# An Arginine-Rich Strand and the Helix Beside It: Designing a Minibinder for RsmD

One arginine sits at the centre of this site, in a strand where three of four consecutive residues are arginines. It belongs to the bacterial enzyme 16S rRNA (guanine(966)-N(2))-methyltransferase RsmD, which methylates one guanine of the small-subunit ribosomal RNA. The sequence used here may be a single domain of it.

Target sequence: MRVIAGEARGVPLSAPRDRATRPITDRVKETLFGILGERVPDARVLDLYAGSGAIGIEALSRGASAADFVERGRPALVALRGNLERTHLGERARTHATDVERFLETDAGPWDLVVADPPYEGHAIVAPLRAAAVRLAPGGVLVLKHFWRTDPPAIPGLAVTRQRRFGETMLTFMEATNE

The binder was a 66-residue minibinder.

Starting binder sequence: DEEDEDDILVLPSPDGKGTVRLTITATFPAGASYAERRRRRLELLARVYPQLTPRQRRAALRRLRQ

The central arginine is target Arg164. Its strand runs from Val160 to Phe166, and target helix residues Arg27, Glu30 and Thr31 lie close by. In the starting design, the binder's first strand paired with the target strand through backbone hydrogen bonds from Asp6, Ile8 and Val10. Its acidic residues faced the target's arginines, and its first helix placed Tyr34, Arg37 and Arg41 over the neighbouring surface.

Every structure and every change in binding described here was computed by a model, not observed in an experiment. Whether any of these designs really binds is unknown. Each round was compared with the baseline, the best design up to that point.

## The second strand and the first helix

The first round tested p.Arg21Trp/p.Ala30Ser. Binder Arg21, on the second strand, hydrogen-bonded to target Gln163, while Ala30, in a loop, only grazed target Arg27. Predicted affinity was essentially unchanged, so the baseline was kept. Trp21 packed against target Val160 and Gln163, and Ser30 made no more of Arg27 than alanine had. The likely reading is an even trade at position 21, a polar contact given up for an aromatic one.

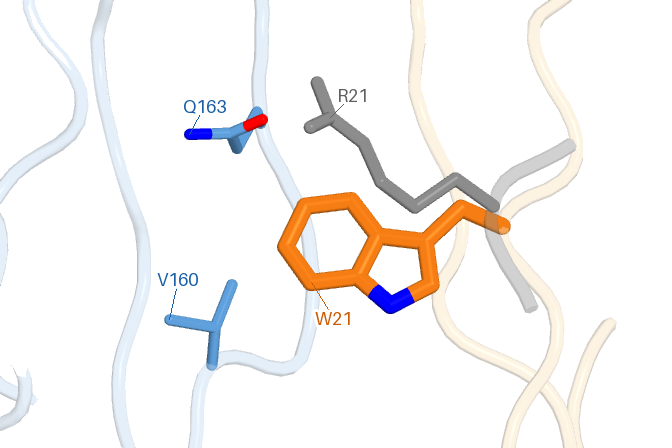
Close-up of p.Arg21Trp, with the old side chain in gray, the new one in orange, and target Val160 and Gln163 in blue. These views use one predicted model apiece and draw its polar contacts as dashes; the description keeps to bonds found in a majority of the models.

The next round paired p.Glu3Tyr/p.Arg41Lys. Glu3, near the start of the first strand, formed a salt bridge with target Arg27. Arg41, on the first helix, packed against target Arg164 despite the like charge. The pair was predicted to bind much more weakly, and neither edit was carried forward. The model gave no reliable placement for the new side chains. Lysine would have kept the positive charge beside Arg164, so that edit probably brought no electrostatic relief. The two effects cannot be separated.

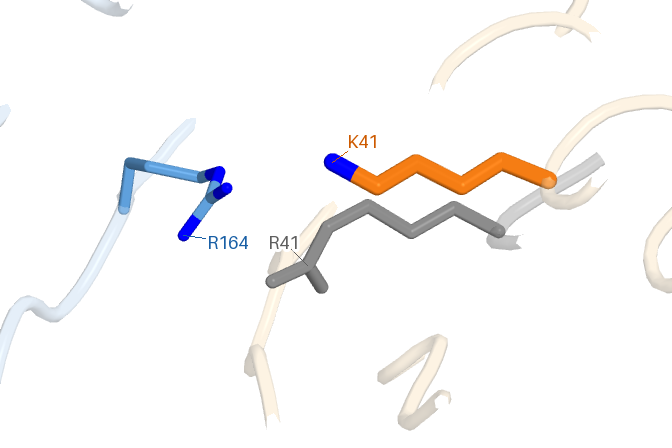
Close-up of p.Arg41Lys beside target Arg164.

Round three combined p.Arg21Ser/p.Arg37Asp. Arg21 again supplied the hydrogen bond to Gln163. Arg37 did more: it formed a salt bridge with target Glu30, hydrogen-bonded to Thr31 and packed on Arg27, although it also sat near the positive charges of Arg27 and Arg164. Predicted affinity fell sharply, and the baseline stood. No trustworthy interface was modelled for the variant. Aspartate reverses the charge that had paired with Glu30, which may have contributed to the loss.

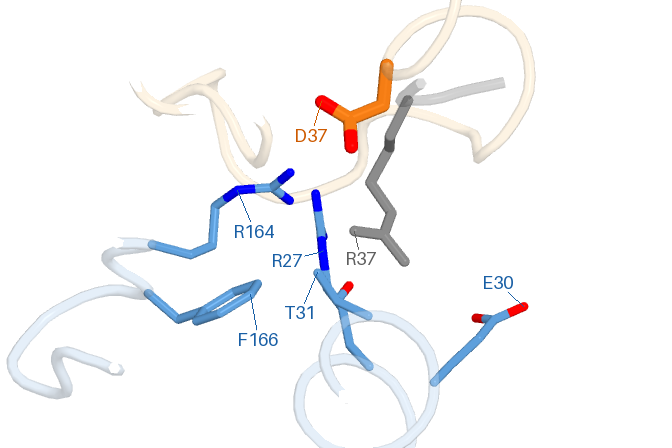
Close-up of p.Arg37Asp, laid onto the earlier design's pose, with target Arg27, Glu30, Thr31, Arg164 and Phe166.

In the fourth round, p.Ala30Asn/p.Arg41Lys returned to two familiar positions: the loop alanine that grazed Arg27 and the helix arginine that packed on Arg164. The double variant was predicted to bind more weakly, so the baseline did not change. The contacts of Asn30 and Lys41 could not be modelled with confidence. As before, lysine would have left a positive charge facing Arg164, though the share of the loss due to Asn30 is unknown.

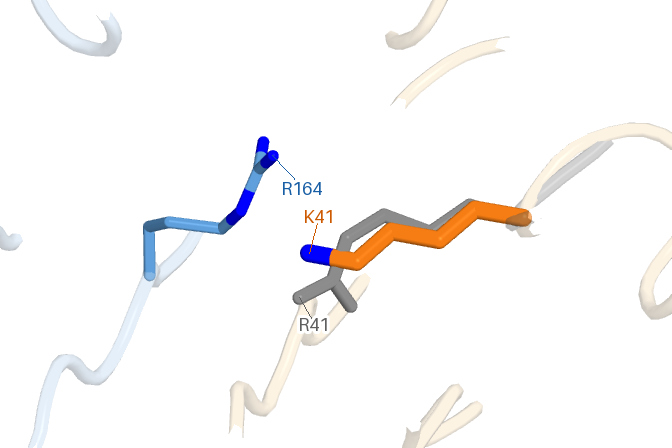
Close-up of p.Arg41Lys, tested here with p.Ala30Asn, beside target Arg164.

Then came p.Arg21Val/p.Tyr34Asn. Arg21 held its hydrogen bond to Gln163, and Tyr34, on the first helix, packed across target Glu30, Thr31 and Gly34. Predicted affinity fell, and both edits were dropped. The new contacts remained uncertain. Asparagine has no aromatic ring to cover the surface that tyrosine covered, and valine's side chain cannot hydrogen-bond, so either edit could have contributed.

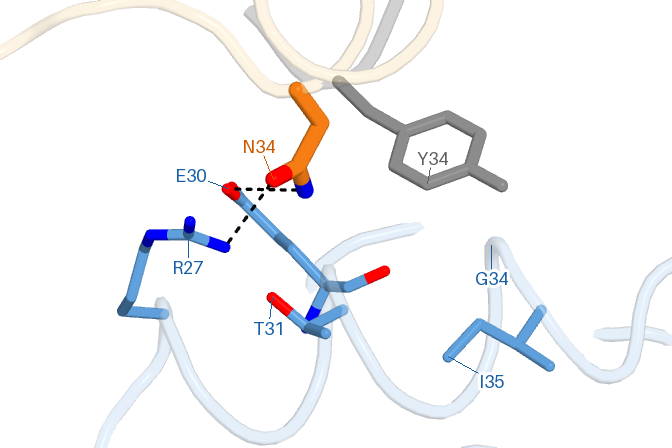
Close-up of p.Tyr34Asn with target Arg27, Glu30, Thr31, Gly34 and Ile35.

## The first strand against the arginine row

The sixth round, p.Glu5Met/p.Asp7Ser, changed two acids on the first strand. Glu5 formed salt bridges with target Arg27 and Arg164 and packed on Phe166. Asp7 formed salt bridges with Arg162 and Arg164. The variant was predicted to bind far more weakly, and the baseline was retained. The model did not settle on a dependable interface. Removing two negative charges from a surface crowded with arginines is a plausible cause, but the round does not show which acid mattered more.

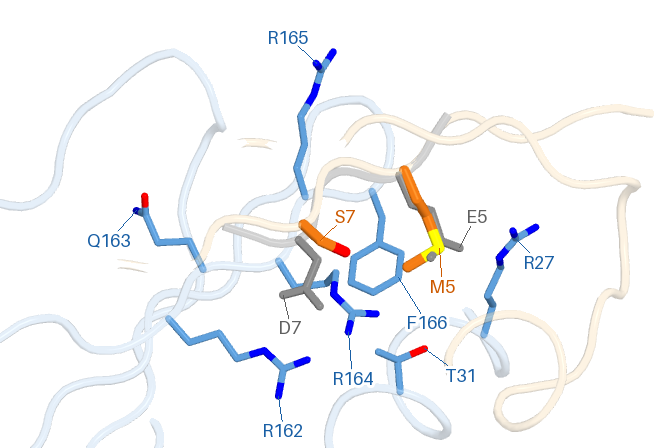
Close-up of p.Glu5Met/p.Asp7Ser, laid onto the earlier design's pose, with target Arg27, Thr31, Arg162, Gln163, Arg164, Arg165 and Phe166.

Round seven tested p.Glu3Trp/p.Ile8Gln. Glu3 still bridged to Arg27, while Ile8 packed on Gln163 and paired with it through the backbone. Predicted affinity dropped steeply, leaving the baseline in place. Where the new side chains would settle was unclear. Tryptophan is much bulkier than glutamate and may have fitted poorly at position 3, but the contribution of Gln8 cannot be separated from it.

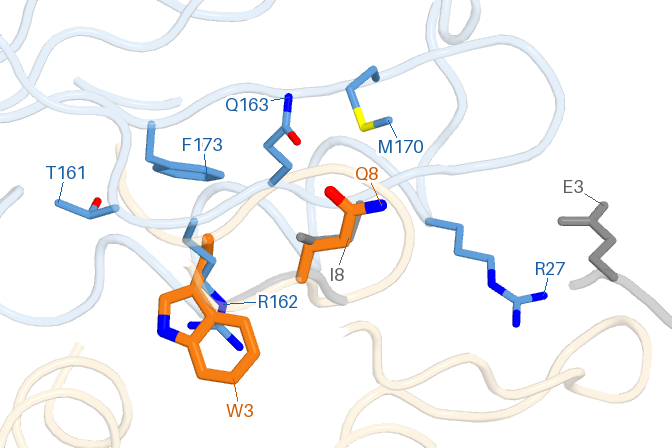
Close-up of p.Glu3Trp/p.Ile8Gln, laid onto the earlier design's pose, with target Arg27, Thr161, Arg162, Gln163, Met170 and Phe173.

## The start of the strand and the loop before the helix

The eighth round made p.Glu3Val/p.Gly31Asp. It replaced the glutamate that bridged to target Arg27 and put an acid at loop position 31, where glycine had no steady contact with the target. This design was predicted to bind more tightly and became the new baseline, carrying both edits. Val3 lay only lightly against Arg27 and Gly167, and Asp31 came just within reach of Arg27. The backbone of neighbouring Ala30 gained a hydrogen bond to Arg27. Asp31 may partly have made up for the negative charge lost at position 3, though the contacts alone do not fully explain the gain.

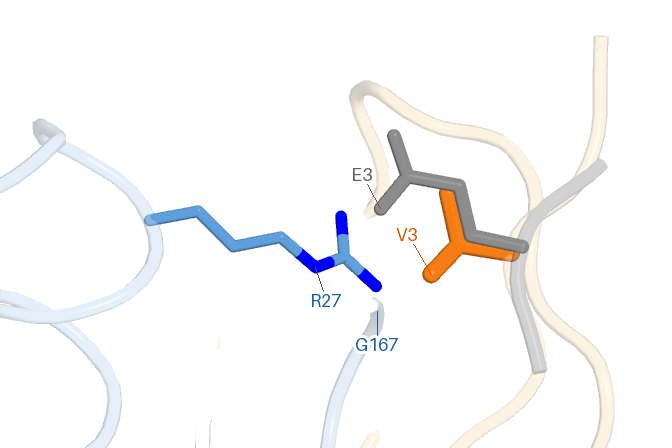
Close-up of p.Glu3Val with target Arg27 and Gly167.

From this baseline, the next round tried p.Arg21Leu/p.Ala32Phe. Arg21 still hydrogen-bonded to Gln163, and Ala32, in the loop, lightly touched Arg27 and Glu30. The pair was predicted to bind more weakly and was not kept. Leu21 found no steady partner, Phe32 made only a slight contact with Arg27, and Ile8 lost its packing on target Met170. Leucine cannot replace arginine's polar contact, which may explain part of the loss.

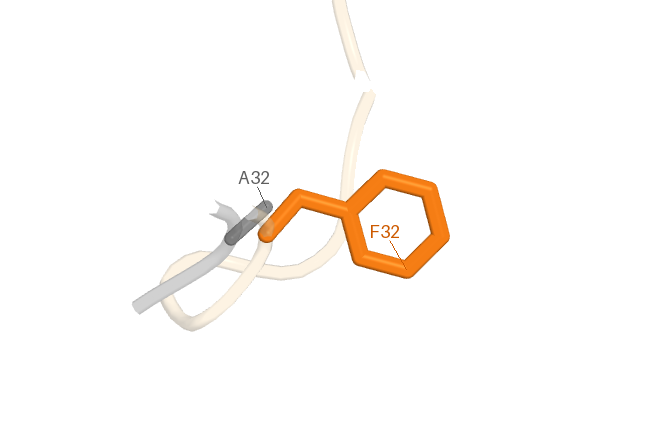
Close-up of p.Ala32Phe, with no target residue close enough to be drawn.

## The middle of the first strand

Round ten introduced p.Asp7Pro/p.Leu64Met. Asp7 bridged to Arg162 and Arg164, and Leu64, on the second helix, lightly touched Arg162. Predicted affinity fell by a large margin, and the baseline held. No clear set of new contacts emerged. Proline carries no charge to answer the two arginines, a likely handicap, although the effect of Met64 was not isolated.

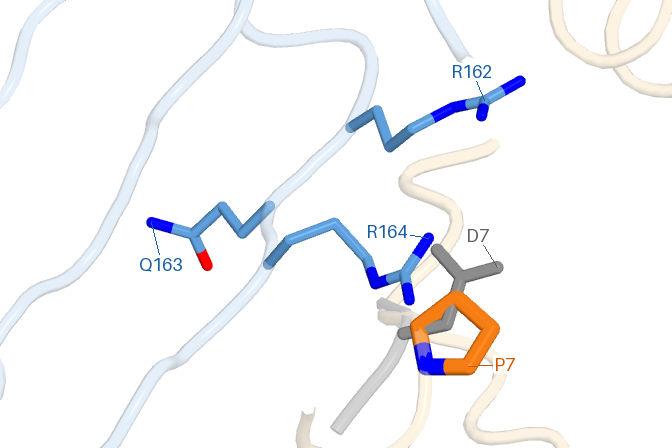
Close-up of p.Asp7Pro with target Arg162, Gln163 and Arg164.

The following round, p.Asp7Asn/p.Leu9Ile, made gentler substitutions. Asp7 had the same two salt bridges, and Leu9 packed on Arg162. Even so, the variant was predicted to bind much more weakly, and the baseline was unchanged. The modelled interface was again too uncertain to read. Asparagine is close to aspartate in size but neutral, so the missing charge is a reasonable suspect. Leu9Ile may also have played a part.

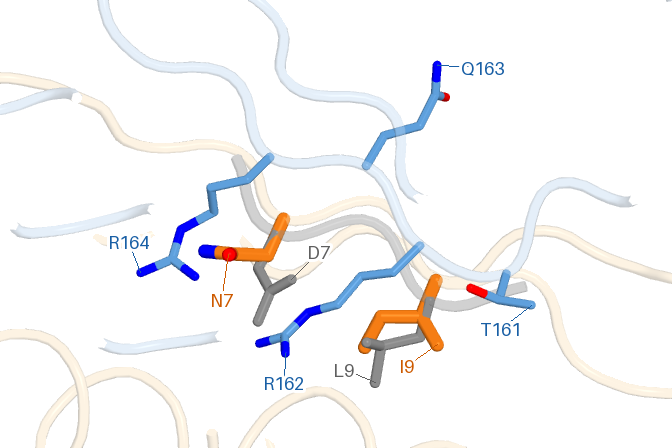
Close-up of p.Asp7Asn/p.Leu9Ile, laid onto the earlier design's pose, with target Thr161, Arg162, Gln163 and Arg164.

Next, p.Val10Ala/p.Arg21Leu trimmed one side chain and replaced another. Val10 packed on target Val160 and Thr161 and paired with Thr161 through the backbone; Arg21 hydrogen-bonded to Gln163. Predicted affinity declined, so neither edit was adopted. Ala10 kept the backbone pairing and its contact with Thr161 but lost Val160, while Leu21 had no steady contact. The smaller alanine and the lost polar contact may both have contributed.

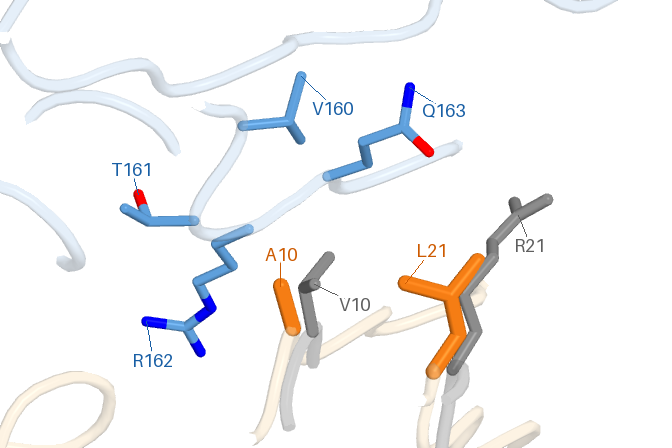
Close-up of p.Val10Ala/p.Arg21Leu with target Val160, Thr161, Arg162 and Gln163.

Round thirteen, p.Asp6Glu/p.Val10Ile, lengthened one side chain and enlarged the other. Asp6 paired with target Arg165 through the backbone, bridged to its side chain and packed on it. Val10 had the contacts just described. The variant was predicted to bind more weakly, and the baseline remained. Yet Glu6 and Ile10 kept all the listed contacts of the residues they replaced. The visible loss was elsewhere, in Ile8's packing on Met170. These contacts do not show why the slightly larger side chains fared worse.

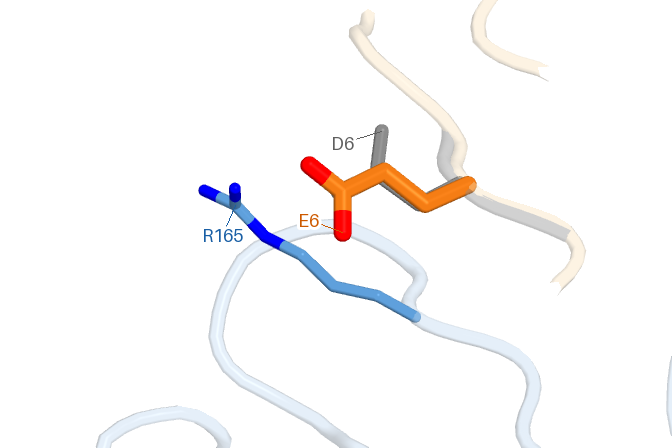
Close-up of p.Asp6Glu with target Arg165.

## The helix facing Arg164, and the strand's first contact

The fourteenth round joined p.Lys17Arg/p.Arg41Phe. Lys17, in a loop, had no steady contact with the target. Arg41 packed on target Arg164 while placing a like charge beside it. The pair was predicted to bind far more tightly and became the new baseline. Arg17 still touched nothing steadily, whereas Phe41 packed on Arg164 and Tyr34 gained packing on Ile35. Asp7 lost its salt bridge with Arg164 but kept the one with Arg162. Phenylalanine removes the charge clash while keeping a surface for packing, a likely source of the gain, though the two edits were not tested apart.

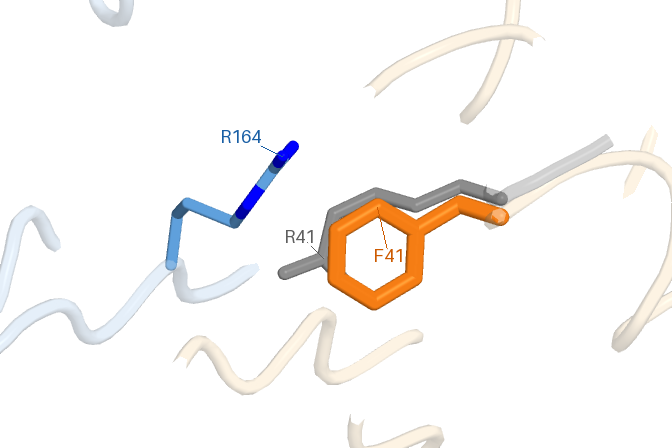
Close-up of p.Arg41Phe with target Arg164.

Round fifteen tested p.Val3Tyr/p.Arg21Asn on that design. Val3 now packed on target Arg27 and Phe166, and Arg21 bridged to Asp151 as well as hydrogen-bonding to Gln163. The double variant was predicted to bind more weakly, and the baseline was kept. Tyr3 barely met Arg27, Asn21 had no steady contact, and Tyr34 lost its packing on Ile35. Asparagine's lack of charge fits the loss of the bridge to Asp151, but the two edits' shares remain unknown.

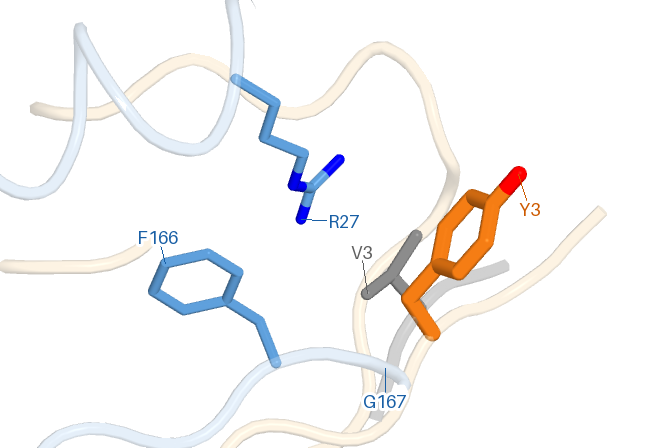
Close-up of p.Val3Tyr with target Arg27, Phe166 and Gly167.

The overall best was therefore the design from round fourteen, with p.Glu3Val/p.Lys17Arg/p.Gly31Asp/p.Arg41Phe relative to the start. It was predicted to bind far more tightly than the starting design.

Final binder sequence: DEVDEDDILVLPSPDGRGTVRLTITATFPADASYAERRRRFLELLARVYPQLTPRQRRAALRRLRQ

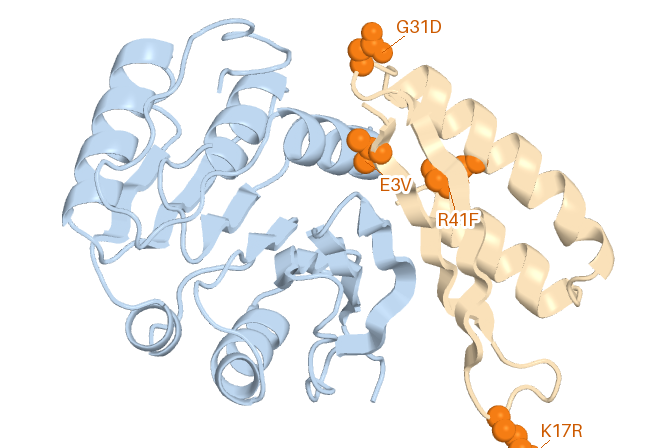
The whole final complex, with the target in pale blue, the binder in pale orange, and the side chains that differ from the start as orange spheres.

## What this target wants from a binder

The predictions favored a first strand that pairs with the target strand and presents acids to its arginines. Position 7 gave the most consistent signal: serine, proline and asparagine all accompanied large predicted losses, each alongside another edit. Aspartate is therefore the safer choice there. Glu5 and Asp6 also suit their arginine partners, although the evidence from changing them is confounded by paired edits.

Position 3 appeared to favor a small, greasy residue over a bulky aromatic one. Valine appeared in an improved design, while tyrosine and tryptophan appeared only in weaker ones. At position 10, valine was not bettered by alanine or isoleucine in the pairs tested. Ile8 and Leu9 are best left alone until they are tested singly.

On the helix, the predictions favored an aromatic residue without positive charge at position 41, facing Arg164; lysine there never helped. Tyr34 and Arg37 are worth keeping for their contacts around Glu30 and Thr31. At position 21, arginine is a sound default: tryptophan roughly matched it, while serine, valine, leucine and asparagine appeared only in weaker pairs. An acid at loop position 31 is promising but unproven alone. Arg63 and Gln66, which contact Thr161, Arg162 and Glu175, were never varied, so their importance remains open.

The main things to avoid are neutralizing the acids that face the arginine row, adding positive charge beside Arg164, and crowding position 3.